# Side-chain preferences of a nanobody against a DUF2750 protein

The target is a DUF2750 domain-containing protein from Flavobacteriaceae, possibly represented here by a single domain. Its site combines hydrophobic strand residues, a lysine-rich helix and the loop that follows.

Target sequence: MHEKKYQNIIELNNAERYDYLIRKVADFETIYLIYEKFWQMSTSDINGIECILVFPEKNFAQEHIKLEKSKSVKKKDLYKFINWLEKDKSNKLNLAVFPNQNNEARIVNSSELKNDLLNECEQYE

Starting nanobody: QVQLVETGGGLVQPGGSLRLSCTASGYSIDNDTMNWVRQAPGKGLEWLSGIDGIIFFSYYVDSVKGRFTISRDNAKNTLYLQMNSLQPDDTAVYFCARAKDIGDNPEYFDYWGQGTQVTVSS

Structure prediction before any mutation:
Amino acid sequence: MHEKKYQNIIELNNAERYDYLIRKVADFETIYLIYEKFWQMSTSDINGIECILVFPEKNFAQEHIKLEKSKSVKKKDLYKFINWLEKDKSNKLNLAVFPNQNNEARIVNSSELKNDLLNECEQYE
Amino acid sequence: QVQLVETGGGLVQPGGSLRLSCTASGYSIDNDTMNWVRQAPGKGLEWLSGIDGIIFFSYYVDSVKGRFTISRDNAKNTLYLQMNSLQPDDTAVYFCARAKDIGDNPEYFDYWGQGTQVTVSS
């Protein structure tokens, strides 16, 4: 991983990092999630909102949790993740998309993230 | 034949803790949302918590958030509920239940255990 690439991307604003994630995840068909234990997904407080954190690449997720010994990064297949978003019939889950080192991120619900991912995936059909 | 069997209930003093277990047989819990539901005397079913089988996200009704912790051990085919800071109004029969989807409506849960009694009293 190039240090200059990391810095250029992490310094993007919330909307730009959101768009970066949508493109990368749709292209590579993988998404990265944070786990507290190997059987429980982790949540984090972003601006007073309990959120699931999602990342476009392993290195961004690993850097985000580098000081949190109890946490780990797990890769998920994109279409399994979309299926999970679809299962949230209440649409009450909050997702913080590609947070930076200051815990800033665009926060979306399950339906919104699912639709944006599916729309981007249509460009590769 | 699918069975869900709850254990770990009993009598506990206010402020105490209990750990409930739900073991499945004839069925693997690996991909389904597993839930805890309770029924207090003379009341309807109250959904408490769920944990999905795809990313293992756990979620709770507000009244138990911070006191109860749901977890699963897929290798043991077992669901858990750690209950802390128990109060008399937590007295109920506690059921585990399976659903296909993430949600909090027991009408959509298709496999149920027989329940285990939890009584919080001094």

The target's strands present L33, Y35, W39, M41, T43, I52 and K76, its helix K80, F81, W84 and K87, and its loop D88 to L93. The nanobody approaches mainly through its CDR2 and CDR3 loops. All structures and effects on binding described here are computed, not measured.

Each round swaps binder residues in the parent, the best design so far, and is judged against it. Numbering is sequential along each chain and follows no antibody scheme.

## CDR2 and CDR3 across the site

In round 1, I55→F + F56→G is predicted to destabilize the complex. In the parent, binder I55 lies among target L33, M41, K76 and W84, while binder F56 rests on target W39 and pairs its backbone with M41. The variant cannot be placed reliably, and neither swap can be blamed individually.

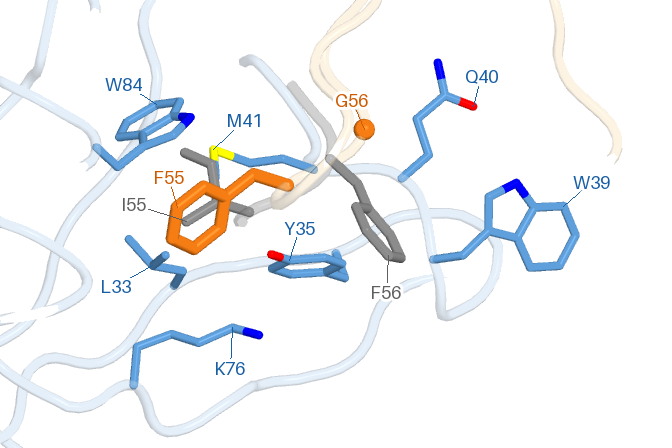
I55→F + F56→G near target L33, W39, M41 and W84, with old side chains gray, new ones orange and target residues blue. Only one of the repeated predictions is pictured each time, with dashes for its possible hydrogen bonds; some don't hold up in repeat predictions, and the text doesn't count them.

Round 2, I54→E, leaves predicted stability essentially unchanged, so the parent stays. Like isoleucine, glutamate touches target N83 and W84, and it adds a salt bridge to K87. Binder Y60 gains a hydrogen bond to target Q40, but lost backbone bonds to target M41 and K87 may offset these gains.

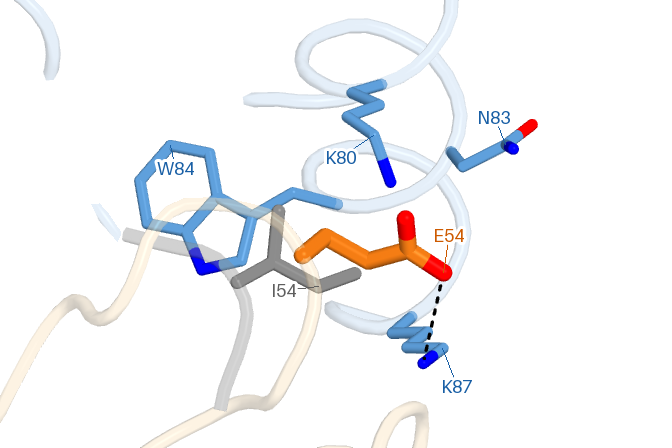
I54→E beside target N83, W84 and K87.

D101→G + G103→T, in round 3, is predicted to be about neutral and is not kept. Binder D101 lies against target K89, whereas glycine only grazes K87. Binder position 103 makes no lasting contact in either form. A backbone bond forms between binder I102 and target K89 as another, between binder K100 and target K87, disappears.

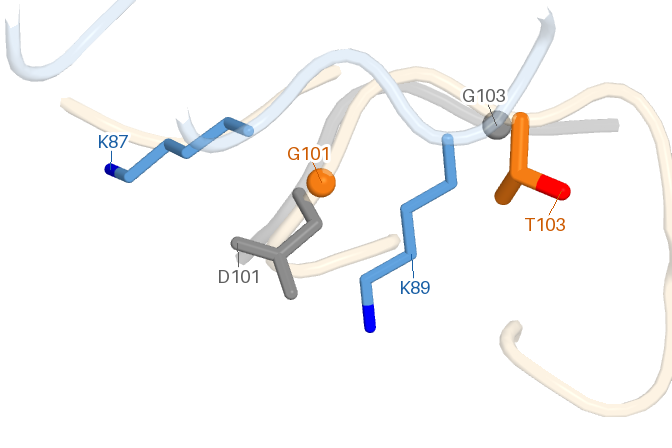
D101→G + G103→T near target K87 and K89.

Round 4 makes F57→I, which is predicted to destabilize the complex. The parent's ring fits among target T43, I52, W84 and L93. A smaller, branched side chain probably cannot span this largely hydrophobic surface, although there is no dependable model of the variant to confirm it.

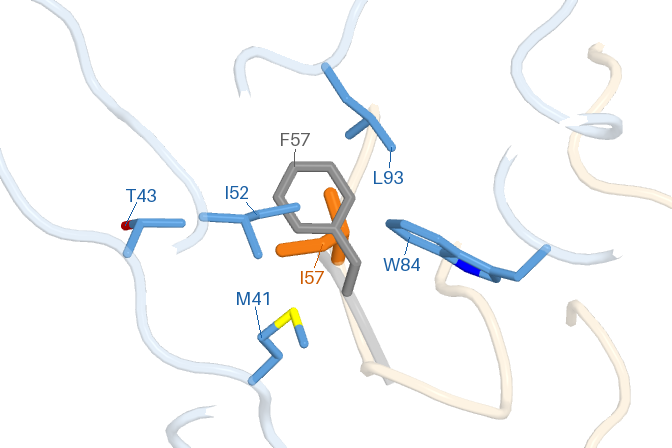
F57→I among target T43, I52, W84 and L93.

For F56→M + F57→I, round 5 predicts destabilization. The pair removes the aromatic rings facing target W39 and the patch around I52, and the resulting binding mode is uncertain. Because F57→I is unfavorable alone, methionine's own effect remains unknown.

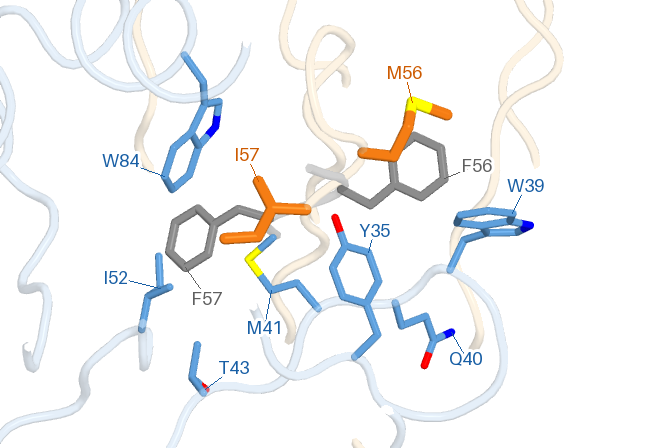
F56→M + F57→I near target W39, M41, I52 and W84.

The round 6 swap, I54→H, is predicted to destabilize the complex. Histidine's rigid ring may fit poorly where isoleucine meets target N83, W84 and K87, and it offers the lysine no negative charge. Without a trustworthy structure, this explanation is tentative.

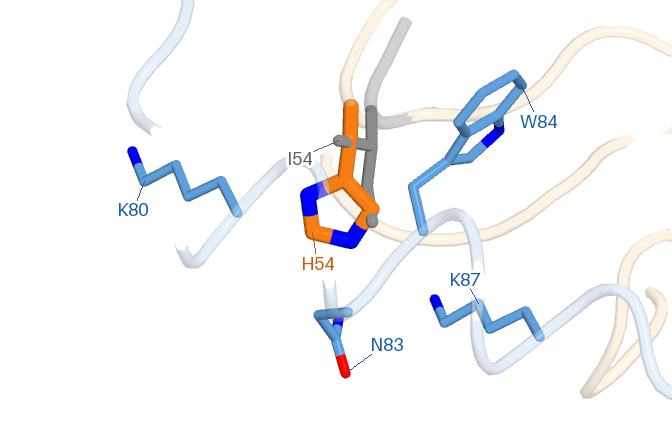
I54→H beside target K80, N83, W84 and K87.

Round 7 applies D101→G alone, and the prediction is a less stable complex. The side chain touching target K89 is removed, and the model settles on no clear arrangement. Glycine may loosen CDR3, and the neutral result of round 3 suggests that G103→T compensates.

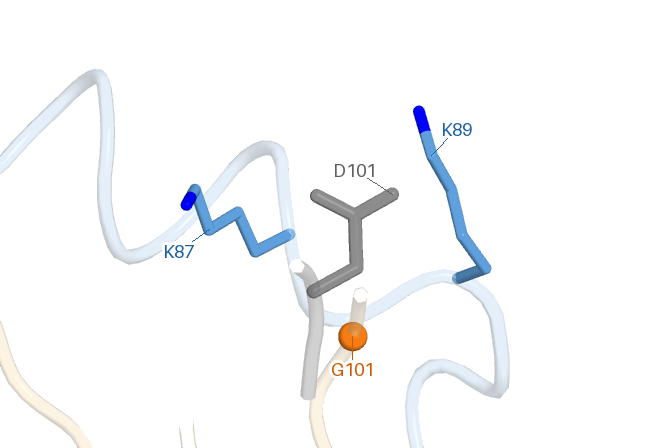
D101→G near target K87 and K89.

In round 8, F56→W is expected to destabilize the complex. Phenylalanine sits against target W39 with its backbone bonded to M41. The bulkier indole may disturb that pairing, but its placement is too uncertain to tell.

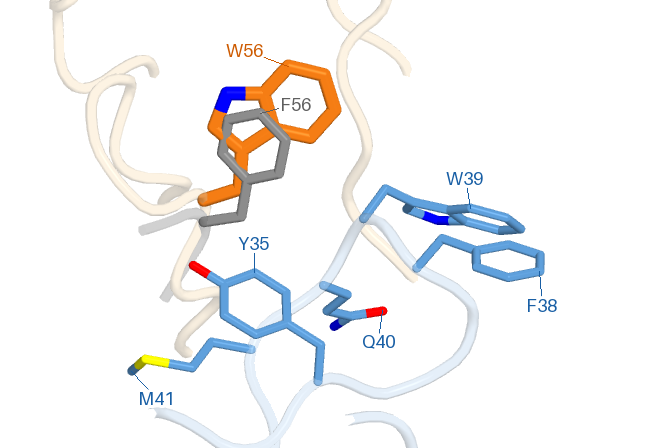
F56→W beside target F38, W39, Q40 and M41.

Round 9 combines I54→E + G103→T, which is predicted to stabilize the complex and gives the new parent. Binder E54 keeps isoleucine's neighbors and forms a salt bridge with target K87. Binder Y59 gains a hydrogen bond to target W84 and binder I102 reaches target D88, although some CDR2 contacts lapse. Since I54→E alone is neutral, threonine appears to contribute. It has no persistent target contact here, so the contacts do not explain how.

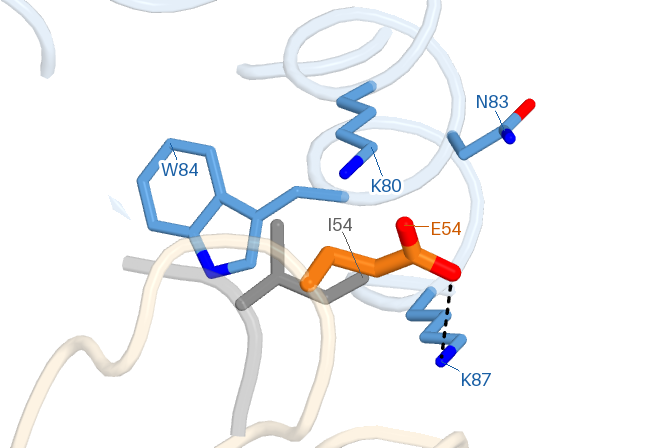
I54→E against target K80, N83, W84 and K87.

## CDR2 between the helix and the strands

E54→D, in round 10, is predicted to stabilize the complex and is carried forward. Aspartate retains the salt bridge to target K87 and also touches K80. Binder I55 gains contact with target K80 and a backbone hydrogen bond to K76. The shorter acid plausibly draws the loop closer to the helix.

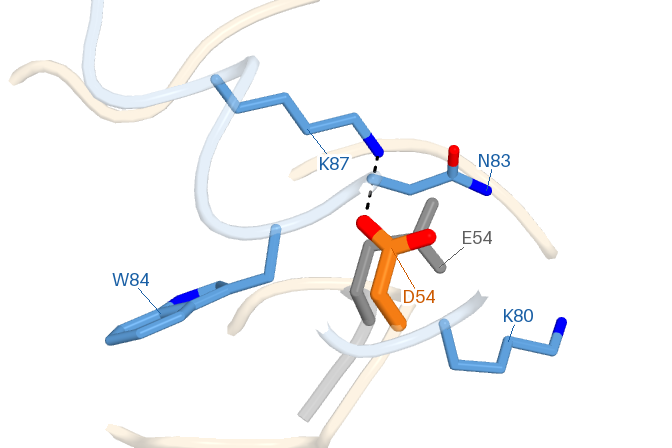
E54→D beside target K80, N83, W84 and K87.

Round 11 introduces Y59→W, with destabilization predicted. Tyrosine leans on target M41 and hydrogen-bonds to W84, whereas tryptophan maintains no contact with the target. The larger ring, lacking the hydroxyl, seems unable to fill either role.

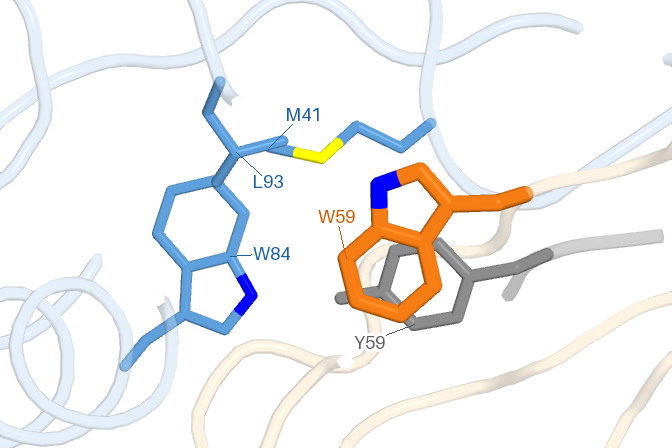
Y59→W near target M41, W84 and L93.

In round 12, S58→Q is predicted to destabilize the complex strongly. Binder S58 pairs backbone to backbone with target W39 and M41, while its hydroxyl bonds to the main chain of W39 and Q40. Glutamine still hydrogen-bonds to this strand, but the backbone pairing is gone. Its length probably holds the two chains apart.

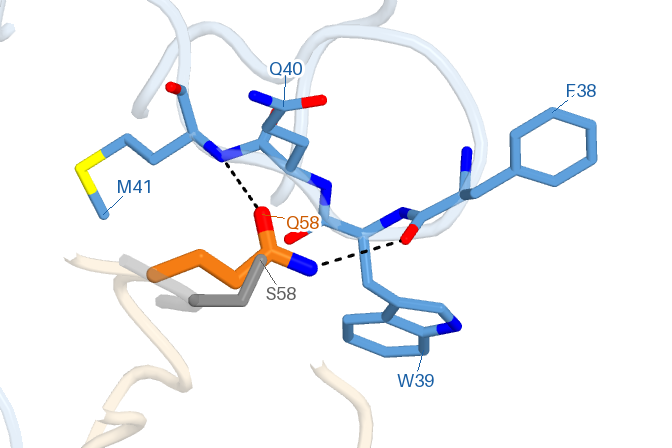
S58→Q along target W39, Q40 and M41.

Round 13, D54→E + I55→V, brings a large predicted loss of stability. Glutamate keeps the bridge to target K87, and valine touches target L33, M41, F81 and W84, but neither reaches K80. Binder S58 also loses hydrogen bonds to target W39 and Q40. Reversing round 10 likely explains part of the loss, though valine's share is not isolated.

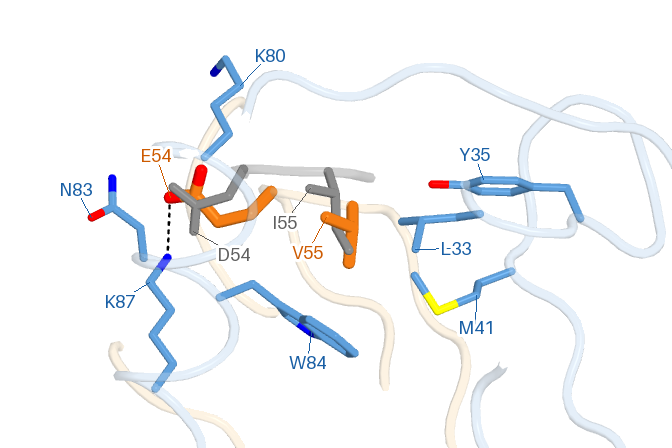
D54→E + I55→V near target L33, M41, K80, W84 and K87.

I55→F, in round 14, is predicted to stabilize the complex strongly and enters the parent. The ring keeps isoleucine's contacts with target K76, K80, F81 and W84 and extends to L33 and M41, apparently filling the hydrophobic pocket between helix and strands more completely. The nanobody shifts: binder F56 regains its backbone pairing with target M41 and binder D52 its hydrogen bond to target W84, while binder D54 leaves target N83 and W84. In hindsight, round 1 may reflect the accompanying F56→G or the different parent.

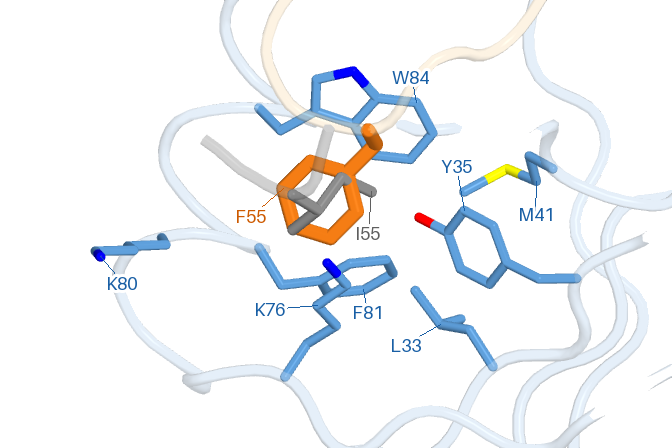
I55→F among target L33, M41, K76, K80, F81 and W84.

Round 15 makes F55→V, which is predicted to destabilize the complex. Valine still meets target L33, K76, F81 and W84 but misses M41 and K80. The nanobody moves, breaking the bonds from binder D52 to target W84 and from binder F56 to target M41. An added backbone bond to target K76 seems insufficient to replace the ring's bulk.

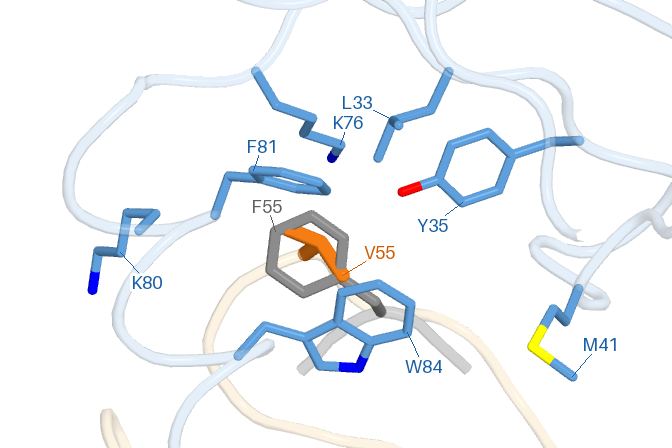
F55→V among target L33, M41, K76, F81 and W84.

With F55→I + T103→H, round 16 predicts a much less stable complex. Isoleucine gives up target L33 and M41, and histidine loses threonine's hydrogen bond to target S90. As the nanobody repositions, binder F57 also leaves target T43 and K92. Both swaps may contribute, in unknown proportions.

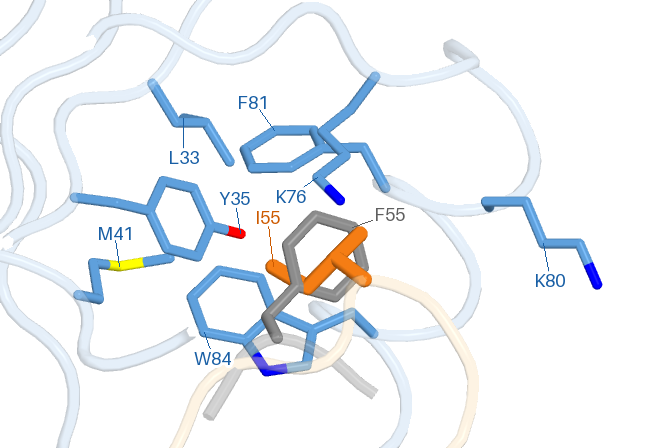
F55→I among target L33, M41, K80, F81 and W84.

## The interface as a whole

The highest-ranked design is the round 14 variant, carrying I54→D + I55→F + G103→T relative to the start. Its complex is predicted to be far more stable than the starting one, and its interface is modelled with confidence.

Final nanobody: QVQLVETGGGLVQPGGSLRLSCTASGYSIDNDTMNWVRQAPGKGLEWLSGIDGDFFFSYYVDSVKGRFTISRDNAKNTLYLQMNSLQPDDTAVYFCARAKDITDNPEYFDYWGQGTQVTVSS

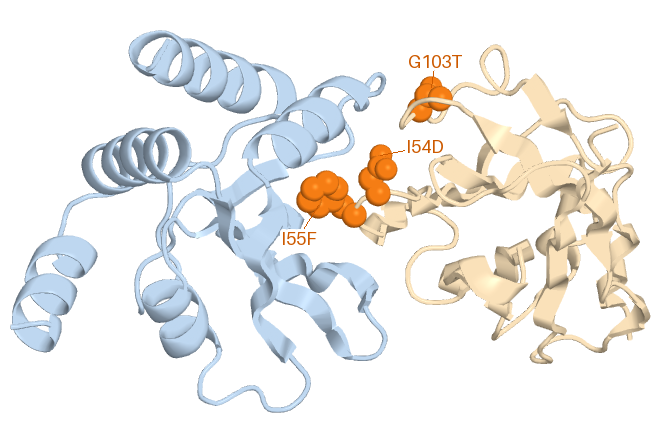
The final complex, with the target pale blue, the binder pale orange and side chains that differ from the start as orange spheres.

The predictions favor an aromatic CDR2 core, with binder F55 filling the pocket lined by target L33, M41, F81 and W84, and binder F57 covering target T43, I52 and L93. Along the target strand, they favor phenylalanine at binder position 56 and a small serine at 58, apparently to preserve backbone pairing, with tyrosine at 59.

Around this core, the models favor acids facing lysines: binder D54 with target K87, binder D101 beside target K89, and binder D104 with target K92. Binder I102 pairs its backbone with target K87 and K89, and binder T103 hydrogen-bonds to target S90. Binder D52 and K65 add polar links to target W84 and E50, respectively, although binder positions 52, 65, 102 and 104 are never varied.

The predictions disfavor smaller aliphatic residues at binder positions 55 and 57, tryptophan at 56 or 59, glutamine at 58, histidine at 54, and glycine alone at 101. Bulk appears useful where a hydrophobic pocket can accept it and costly where the two backbones must meet.